# Antibody Fv variants against a Cyanovirin-N domain-containing protein

The target was a Cyanovirin-N domain-containing protein from Alternaria.

Target sequence: MQFSTTALAIISAFIASSNAAGTLSFTISTCSACSTASGCLIERLENLPANRCIRIFDGNKSLVITAVANPSCKVNLFTSSDCSESETPEVHQKIGVCDEFSPKNSYMITC

Starting Fv: VH: QVQLVQSGAEVKKPGASVKVSCKAFGYNISDEDIHWVRQAPGQGLEWVGWIKHDNGGTNYAQKFQGRVTMTRDTSISTAYMELSRLRSDDTAVYYCARSGLGSYTSNIWGQGTMVTVSS VL: DIQMTQSPSSVSASVGDRVTIACRASESIGAYLNWYQQRPGKAPQLLIYAADILLSGVPSRFSGSGSGTDFTLTINSLQPEDFATYYCQQDKSDPFTFGGGTKLEIK

Predicted structure:
């Protein structure tokens, strides 16, 4: 029985399209300088979806973007808890660079 | 790792008060929001209130307003919930919980504190 | 206050079954919806946040969907460890209210 490689490729393409929702990874810390020292709370967030408002409940101070699906992907930080359309977010886009920020209550990834 | 450890079970009479503690290990509570949630025996979860990381501001569910006080002592990394004028329907397990930043990947709950109110 | 209504209150199912649990908010909560699992005698554990984002380490047989007022939790191919009580919770605005829970029992 021959199993068509075309069918597997089609299935793989659909799976890849579904997984395209994961667009950016970052690490965020309650300490300055993206510190992982004892007493710092660190969240490692991987393959996050774009265009989803995510609420922040902790007092984080720094982040570093660890991976992106493409170079235009960025983290938008908001002082509002709902990624308000009337608010200009604080934008972080540099990969591998620790960025510090003032308190925020939501974020959204856009590409 | 980060852990929340609560004070032990309490048995109280109606009209008394109870103060439950929640000590954070591996993290300073000044950097996190602490939520309190209760569960009466055989019942669902009920949100009681929270104390926020920024300045220790609090907000409580309406049914507890005037009877509950949430505080913290950052020098010993401990949050507290005090509930006064206890009644039998306050019998429940009381949980403290931290909300993880932005992803809830570090959403951590204390082990719970049983508070029993009986004559 | 935003009220959360879960259905059904209990469901009987067998290992390998697919189960869906519904949660309805009394007003739009966008995607600010969490799902928890609670085993008897244990604290709840977060499974899903923002309606459909799985916590790291949660098995892929769990999925969430919905936005606005209507949400579902789906468990594909139930395992013995999945028999527990499940709660939804909105975190759009305090009080951050929970649904009444759905007890998933082995048939």

All structures and binding effects here are model predictions, and experiments might show otherwise.

(1) The first mutant was H:S99L/L:A31H (H: and L: mark the heavy and light chains, target residues are unprefixed, and each chain is numbered sequentially). H:S99 in CDR-H3 lay against F57, while L:A31 in CDR-L1 had no lasting contact. After these swaps, predicted affinity was higher, and both were kept. The leucine only grazed F57 and H:S103 left L45, but the histidine reached R52, a possible source of the gain.

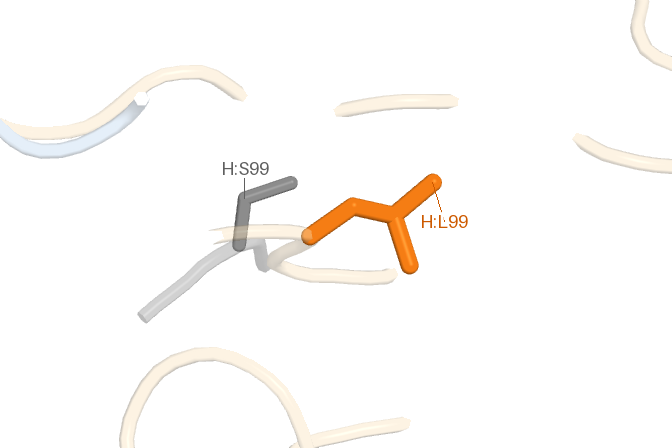
H:S99L, with the old binder overlaid on the new pose, the old side chain gray and the new orange; target residues, blue elsewhere, are too distant to be drawn. The close-ups each come from a single predicted structure, whose polar contacts are dashed; the text goes by what most predictions agree on, which may be fewer bonds.

(2) H:L101W/H:T105R changed CDR-H3, where H:L101 touched I56 and Y107 and H:T105 brushed E43. With this pair included, the binder was predicted to track the best design so far closely, and it was not adopted. Tryptophan added contacts with L45 and F57, including a hydrogen bond to the F57 backbone, while arginine found no stable partner. Position H:101 apparently had room for a large ring.

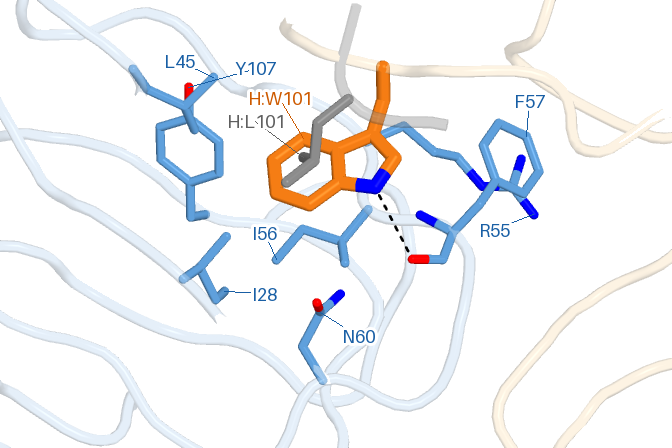
H:L101W beside target L45, I56, F57 and Y107.

(3) H:D33L/H:G100Y replaced a CDR-H1 aspartate that rested against F57, sharing a backbone hydrogen bond with it, and a CDR-H3 glycine without steady contacts. When these swaps were introduced, modelled binding was greatly weakened, and they were discarded. Tyrosine met F57, but leucine scarcely did, and in a shifted pose H:H35 and H:W50 lost that ring. Disruption of the F57 pocket was a plausible cause.

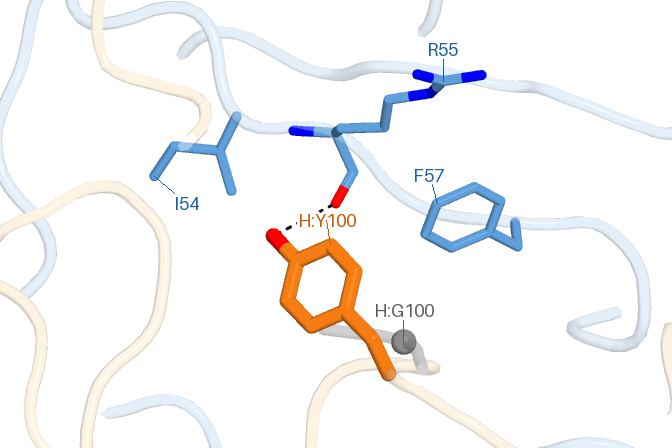
H:G100Y with target I54, R55 and F57.

(4) H:L99I/L:F96V altered H:L99, which grazed F57, and L:F96 in CDR-L3, which touched R55 and F57. Carrying these swaps, the modelled complex appeared about as stable as the best design so far, which stayed in place. Neither new residue held a contact. The pose moved, bringing H:H53 and H:R98 against F57, which may have compensated.

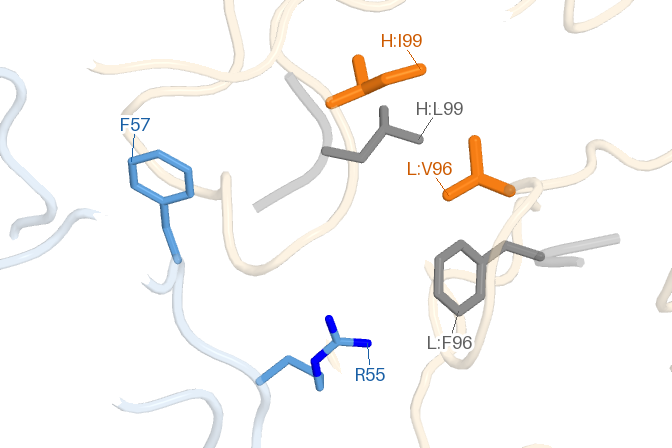
L:F96V and H:L99I with target R55 and F57.

(5) H:E32V/L:Y49R replaced a CDR-H1 glutamate that skimmed L41, F57 and D58 and a framework tyrosine that skimmed L45, L48 and I54. The predicted effect was stronger binding, and both swaps were carried forward. Valine settled against D58, and arginine hydrogen-bonded to the R55 backbone. Either that bond or the removal of a negative charge near D58 could have helped.

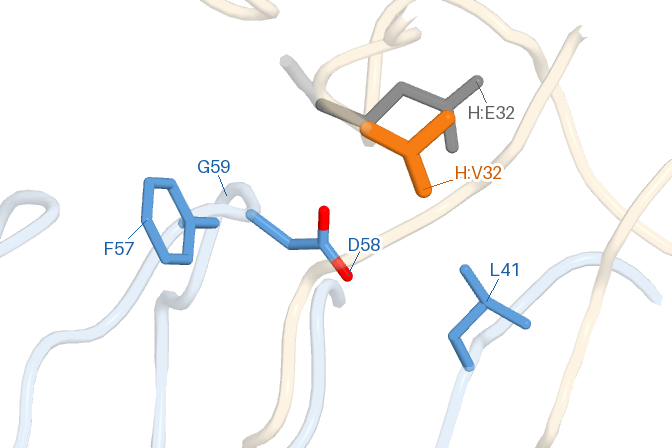
H:E32V near target L41, F57, D58 and G59.

(6) H:V32Y/L:F96Y put tyrosine in place of the valine beside D58 and the phenylalanine touching R55 and F57. After these swaps, computed affinity was far lower, and neither was kept. H:Y32 touched L41 and D58, L:Y96 retained only F57, and H:H35 lost F57 as the pose changed. The larger side chains may have displaced the Fv from a more favorable position.

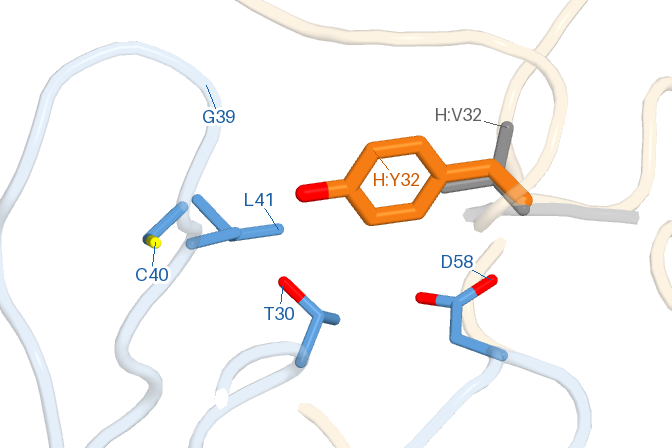
H:V32Y among target T30, G39, C40, L41 and D58.

(7) The next mutant was H:D33K/H:S103N. H:D33 touched F57 and hydrogen-bonded through its backbone to D58, despite their like charges; H:S103 in CDR-H3 lay against E43 and bonded to it through its backbone. With these swaps included, the binder was expected to fall far short of the best design so far, and it was set aside. Asparagine still touched E43 but lost the bond, lysine had no steady partner, and the shifted pose took H:H35 and H:W50 off F57. Reversing the charge near D58 seemingly offered nothing to offset those losses.

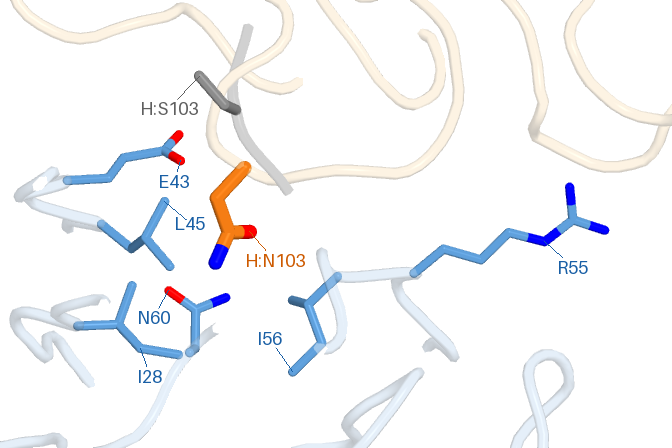
H:S103N with target I28, E43, L45 and I56.

(8) H:H53I/H:R98Y changed a CDR-H2 histidine lying against D58 and G59 and a CDR-H3 arginine that touched L41 and formed salt bridges with E43 and D58. When this pair was introduced, predicted binding was sharply weakened, and it was rejected. Isoleucine lost contact with the target. Tyrosine kept L41 and hydrogen-bonded to D58 but, being neutral, could not replace the salt bridges, which probably contributed to the decline.

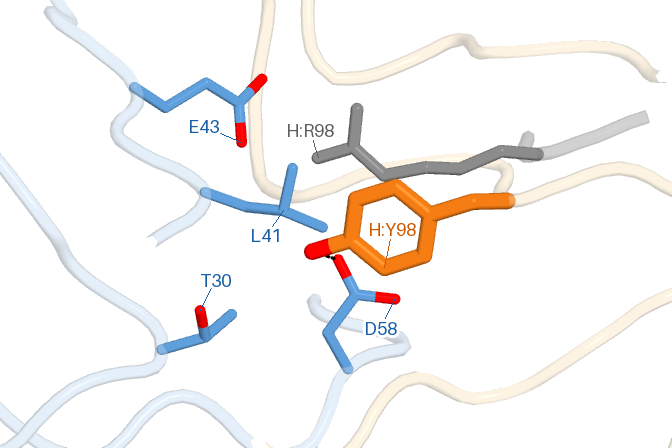
H:R98Y beside target T30, L41, E43 and D58.

(9) H:V32H/H:G102K replaced the valine next to D58 and a CDR-H3 glycine in faint contact with E43 and L45. Carrying these swaps, the modelled complex appeared much less stable than the best design so far, and they were dropped. Histidine touched L41 and D58, and lysine touched E43, L45 and I56. These added contacts did not explain the loss, although a ring at H:32 had also accompanied the decline in mutant 6.

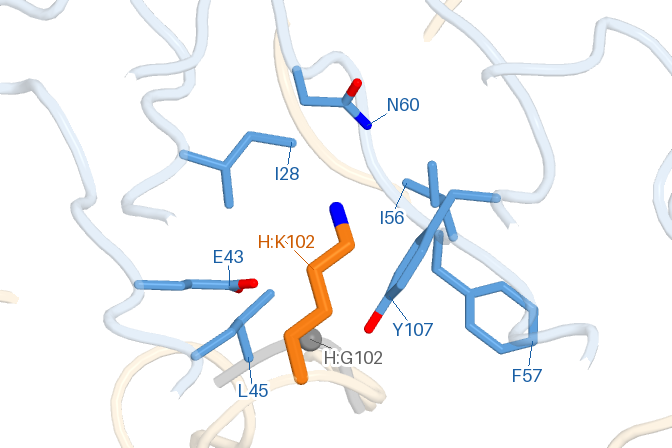
H:G102K with target E43, L45, I56 and their neighbors.

(10) L:D52E/L:K92S altered a CDR-L2 aspartate salt-bridged to target R52 and a CDR-L3 lysine whose backbone hydrogen-bonded to R55. The expected effect was weaker binding, so the swaps were not retained. Both interactions survived, and glutamate also lay against R52, leaving no evident cause in the contacts.

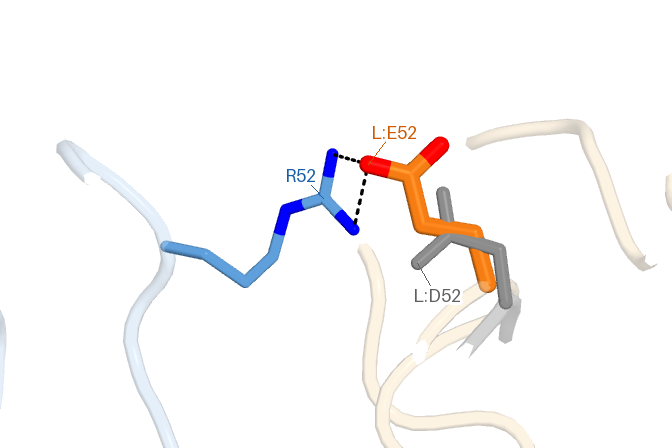
L:D52E beside target R52.

(11) H:D33H/L:F96Q changed the aspartate contacting F57 and D58 and the phenylalanine contacting R55 and F57. After these swaps, predicted affinity was lower, and the best design so far stood. Histidine touched F57 and hydrogen-bonded to its backbone, whereas glutamine only brushed R55 and F57. Target R55 gained a salt bridge with L:D94 but lost its bond to the L:K92 backbone. Looser CDR-L3 packing may have outweighed the gains.

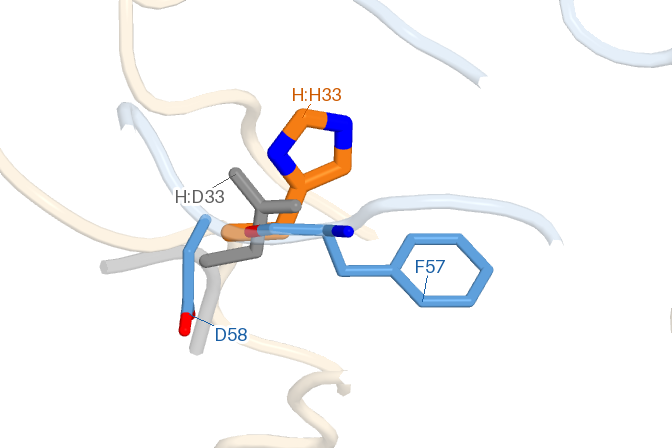
H:D33H with target F57 and D58.

(12) H:R98N/L:F96Q removed the arginine bridging E43 and D58 and, again, the ring against R55 and F57. With this pair included, the binder was predicted to underperform the best design so far, and it was not kept. Asparagine offered only a hydrogen bond to D58. Glutamine again made marginal contact and the L:K92 bond to R55 again disappeared, suggesting that glutamine fitted poorly, though the missing salt bridges could also have mattered.

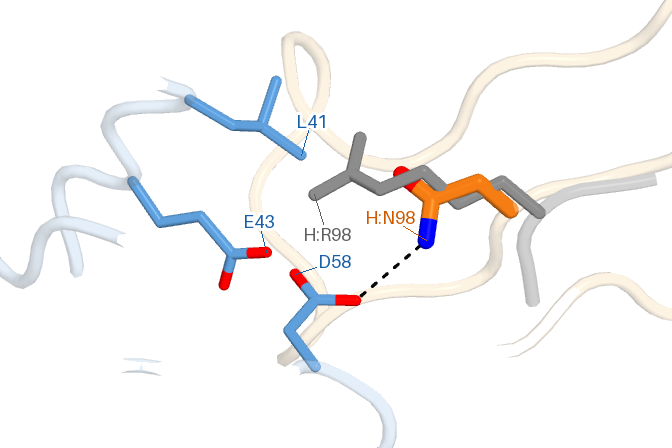
H:R98N near target L41, E43 and D58.

(13) H:Y27L/L:Y32F replaced a CDR-H1 tyrosine resting against L41 and a CDR-L1 tyrosine that touched C53 and R55 and hydrogen-bonded to the S81 backbone. When these swaps were introduced, computed binding improved, and both were adopted. Leucine kept L41, and phenylalanine kept C53 and R55 without the S81 bond. Nonpolar contact seemed sufficient at both sites, but no new interaction accounted for the gain.

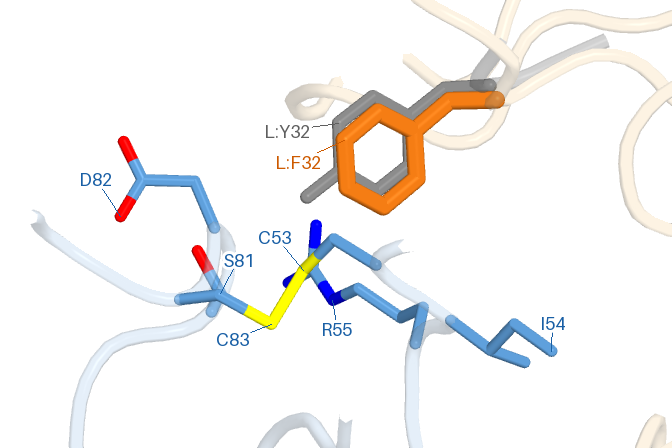
L:Y32F with target C53, R55, S81 and adjacent residues.

(14) H:L101I/L:D91Y changed the leucine now touching I28, L45 and I56 and a CDR-L3 aspartate that met F57 and bonded through its backbone to R55. Carrying these swaps, the modelled complex appeared less stable than the best design so far, and they were discarded. Tyrosine preserved the aspartate's contacts and also leaned on R55. Isoleucine exchanged L45 for the acidic E43 and D58, while H:V2 and H:L27 lost L41 and H:D31 lost its salt bridge to K61. Poorer hydrophobic matching may have contributed.

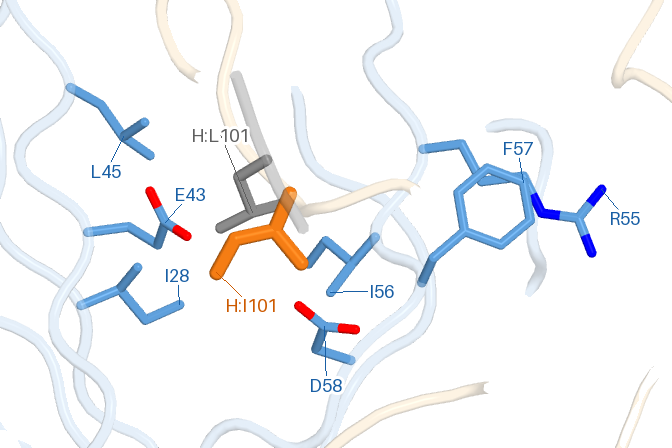
H:L101I among target I28, E43, L45, I56 and D58.

(15) H:H53R/L:K92Y replaced the histidine beside D58 and G59 and the lysine whose backbone bonded to R55. The predicted effect was neither appreciably stronger nor weaker binding, and the pair was not taken forward. Tyrosine kept the backbone bond. Arginine touched F57 and D58 and hydrogen-bonded to N105 and the backbones of I56, D58 and K104. Loss of the H:V2 contact with L41 and the H:D31 salt bridge with K61 may have cancelled those gains.

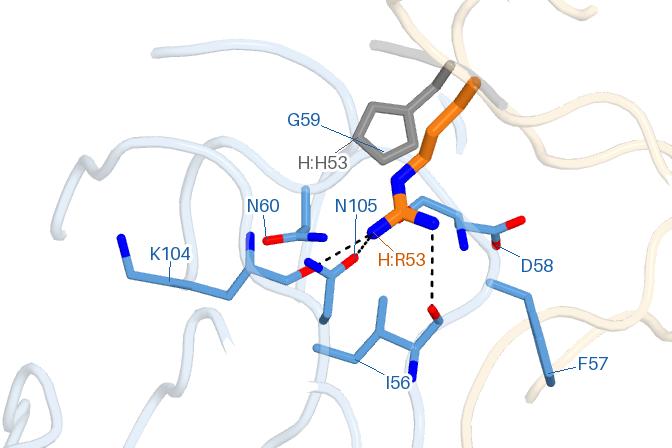
H:H53R with target I56, F57, D58, K104 and N105.

The best design overall was mutant 13, carrying H:Y27L/H:E32V/H:S99L/L:A31H/L:Y32F/L:Y49R. It was predicted to bind far better than the starting Fv, and its interface was modelled with confidence.

Final Fv: VH: QVQLVQSGAEVKKPGASVKVSCKAFGLNISDVDIHWVRQAPGQGLEWVGWIKHDNGGTNYAQKFQGRVTMTRDTSISTAYMELSRLRSDDTAVYYCARLGLGSYTSNIWGQGTMVTVSS VL: DIQMTQSPSSVSASVGDRVTIACRASESIGHFLNWYQQRPGKAPQLLIRAADILLSGVPSRFSGSGSGTDFTLTINSLQPEDFATYYCQQDKSDPFTFGGGTKLEIK

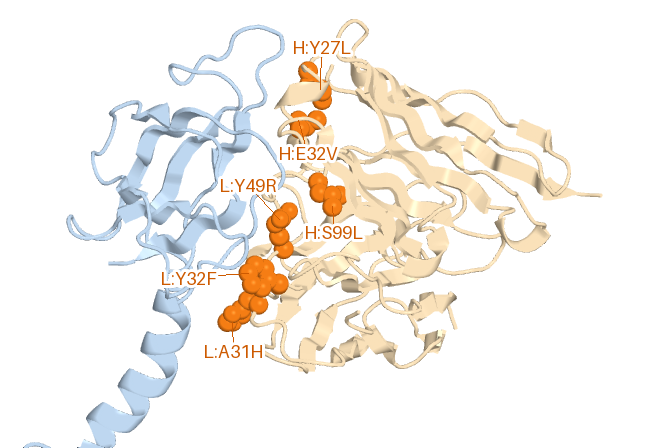
The final complex, with the target pale blue, the binder pale orange and side chains that differ from the start shown as orange spheres.

The predictions favored a binder that surrounded target F57 with H:D33, H:H35, H:W50, H:L99, L:D91 and L:F96, and that matched the nearby charges: positive H:R98 against E43 and D58, acidic H:D31 against K61, and acidic L:D52 against R52. Hydrogen bonds ran from the serines at H:103 and H:106 to E43, from L:R49 to the R55 backbone, and from the backbones of L:91 and L:92 to R55. Nonpolar side chains suited H:27 beside L41, H:101 beside I28, L45 and I56, and L:32 beside C53 and R55. A compact valine at H:32 and a histidine at L:31 also accompanied gains.

Because swaps came in pairs, individual preferences remained inferences. The predictions disfavored mutants that replaced H:D33 or H:R98, put rings at H:32, enlarged the glycines at H:100 or H:102, or placed tyrosine or glutamine at L:96, where valine was tolerated. They favored preserving the F57 pocket and its neighboring salt bridges over simply adding contacts.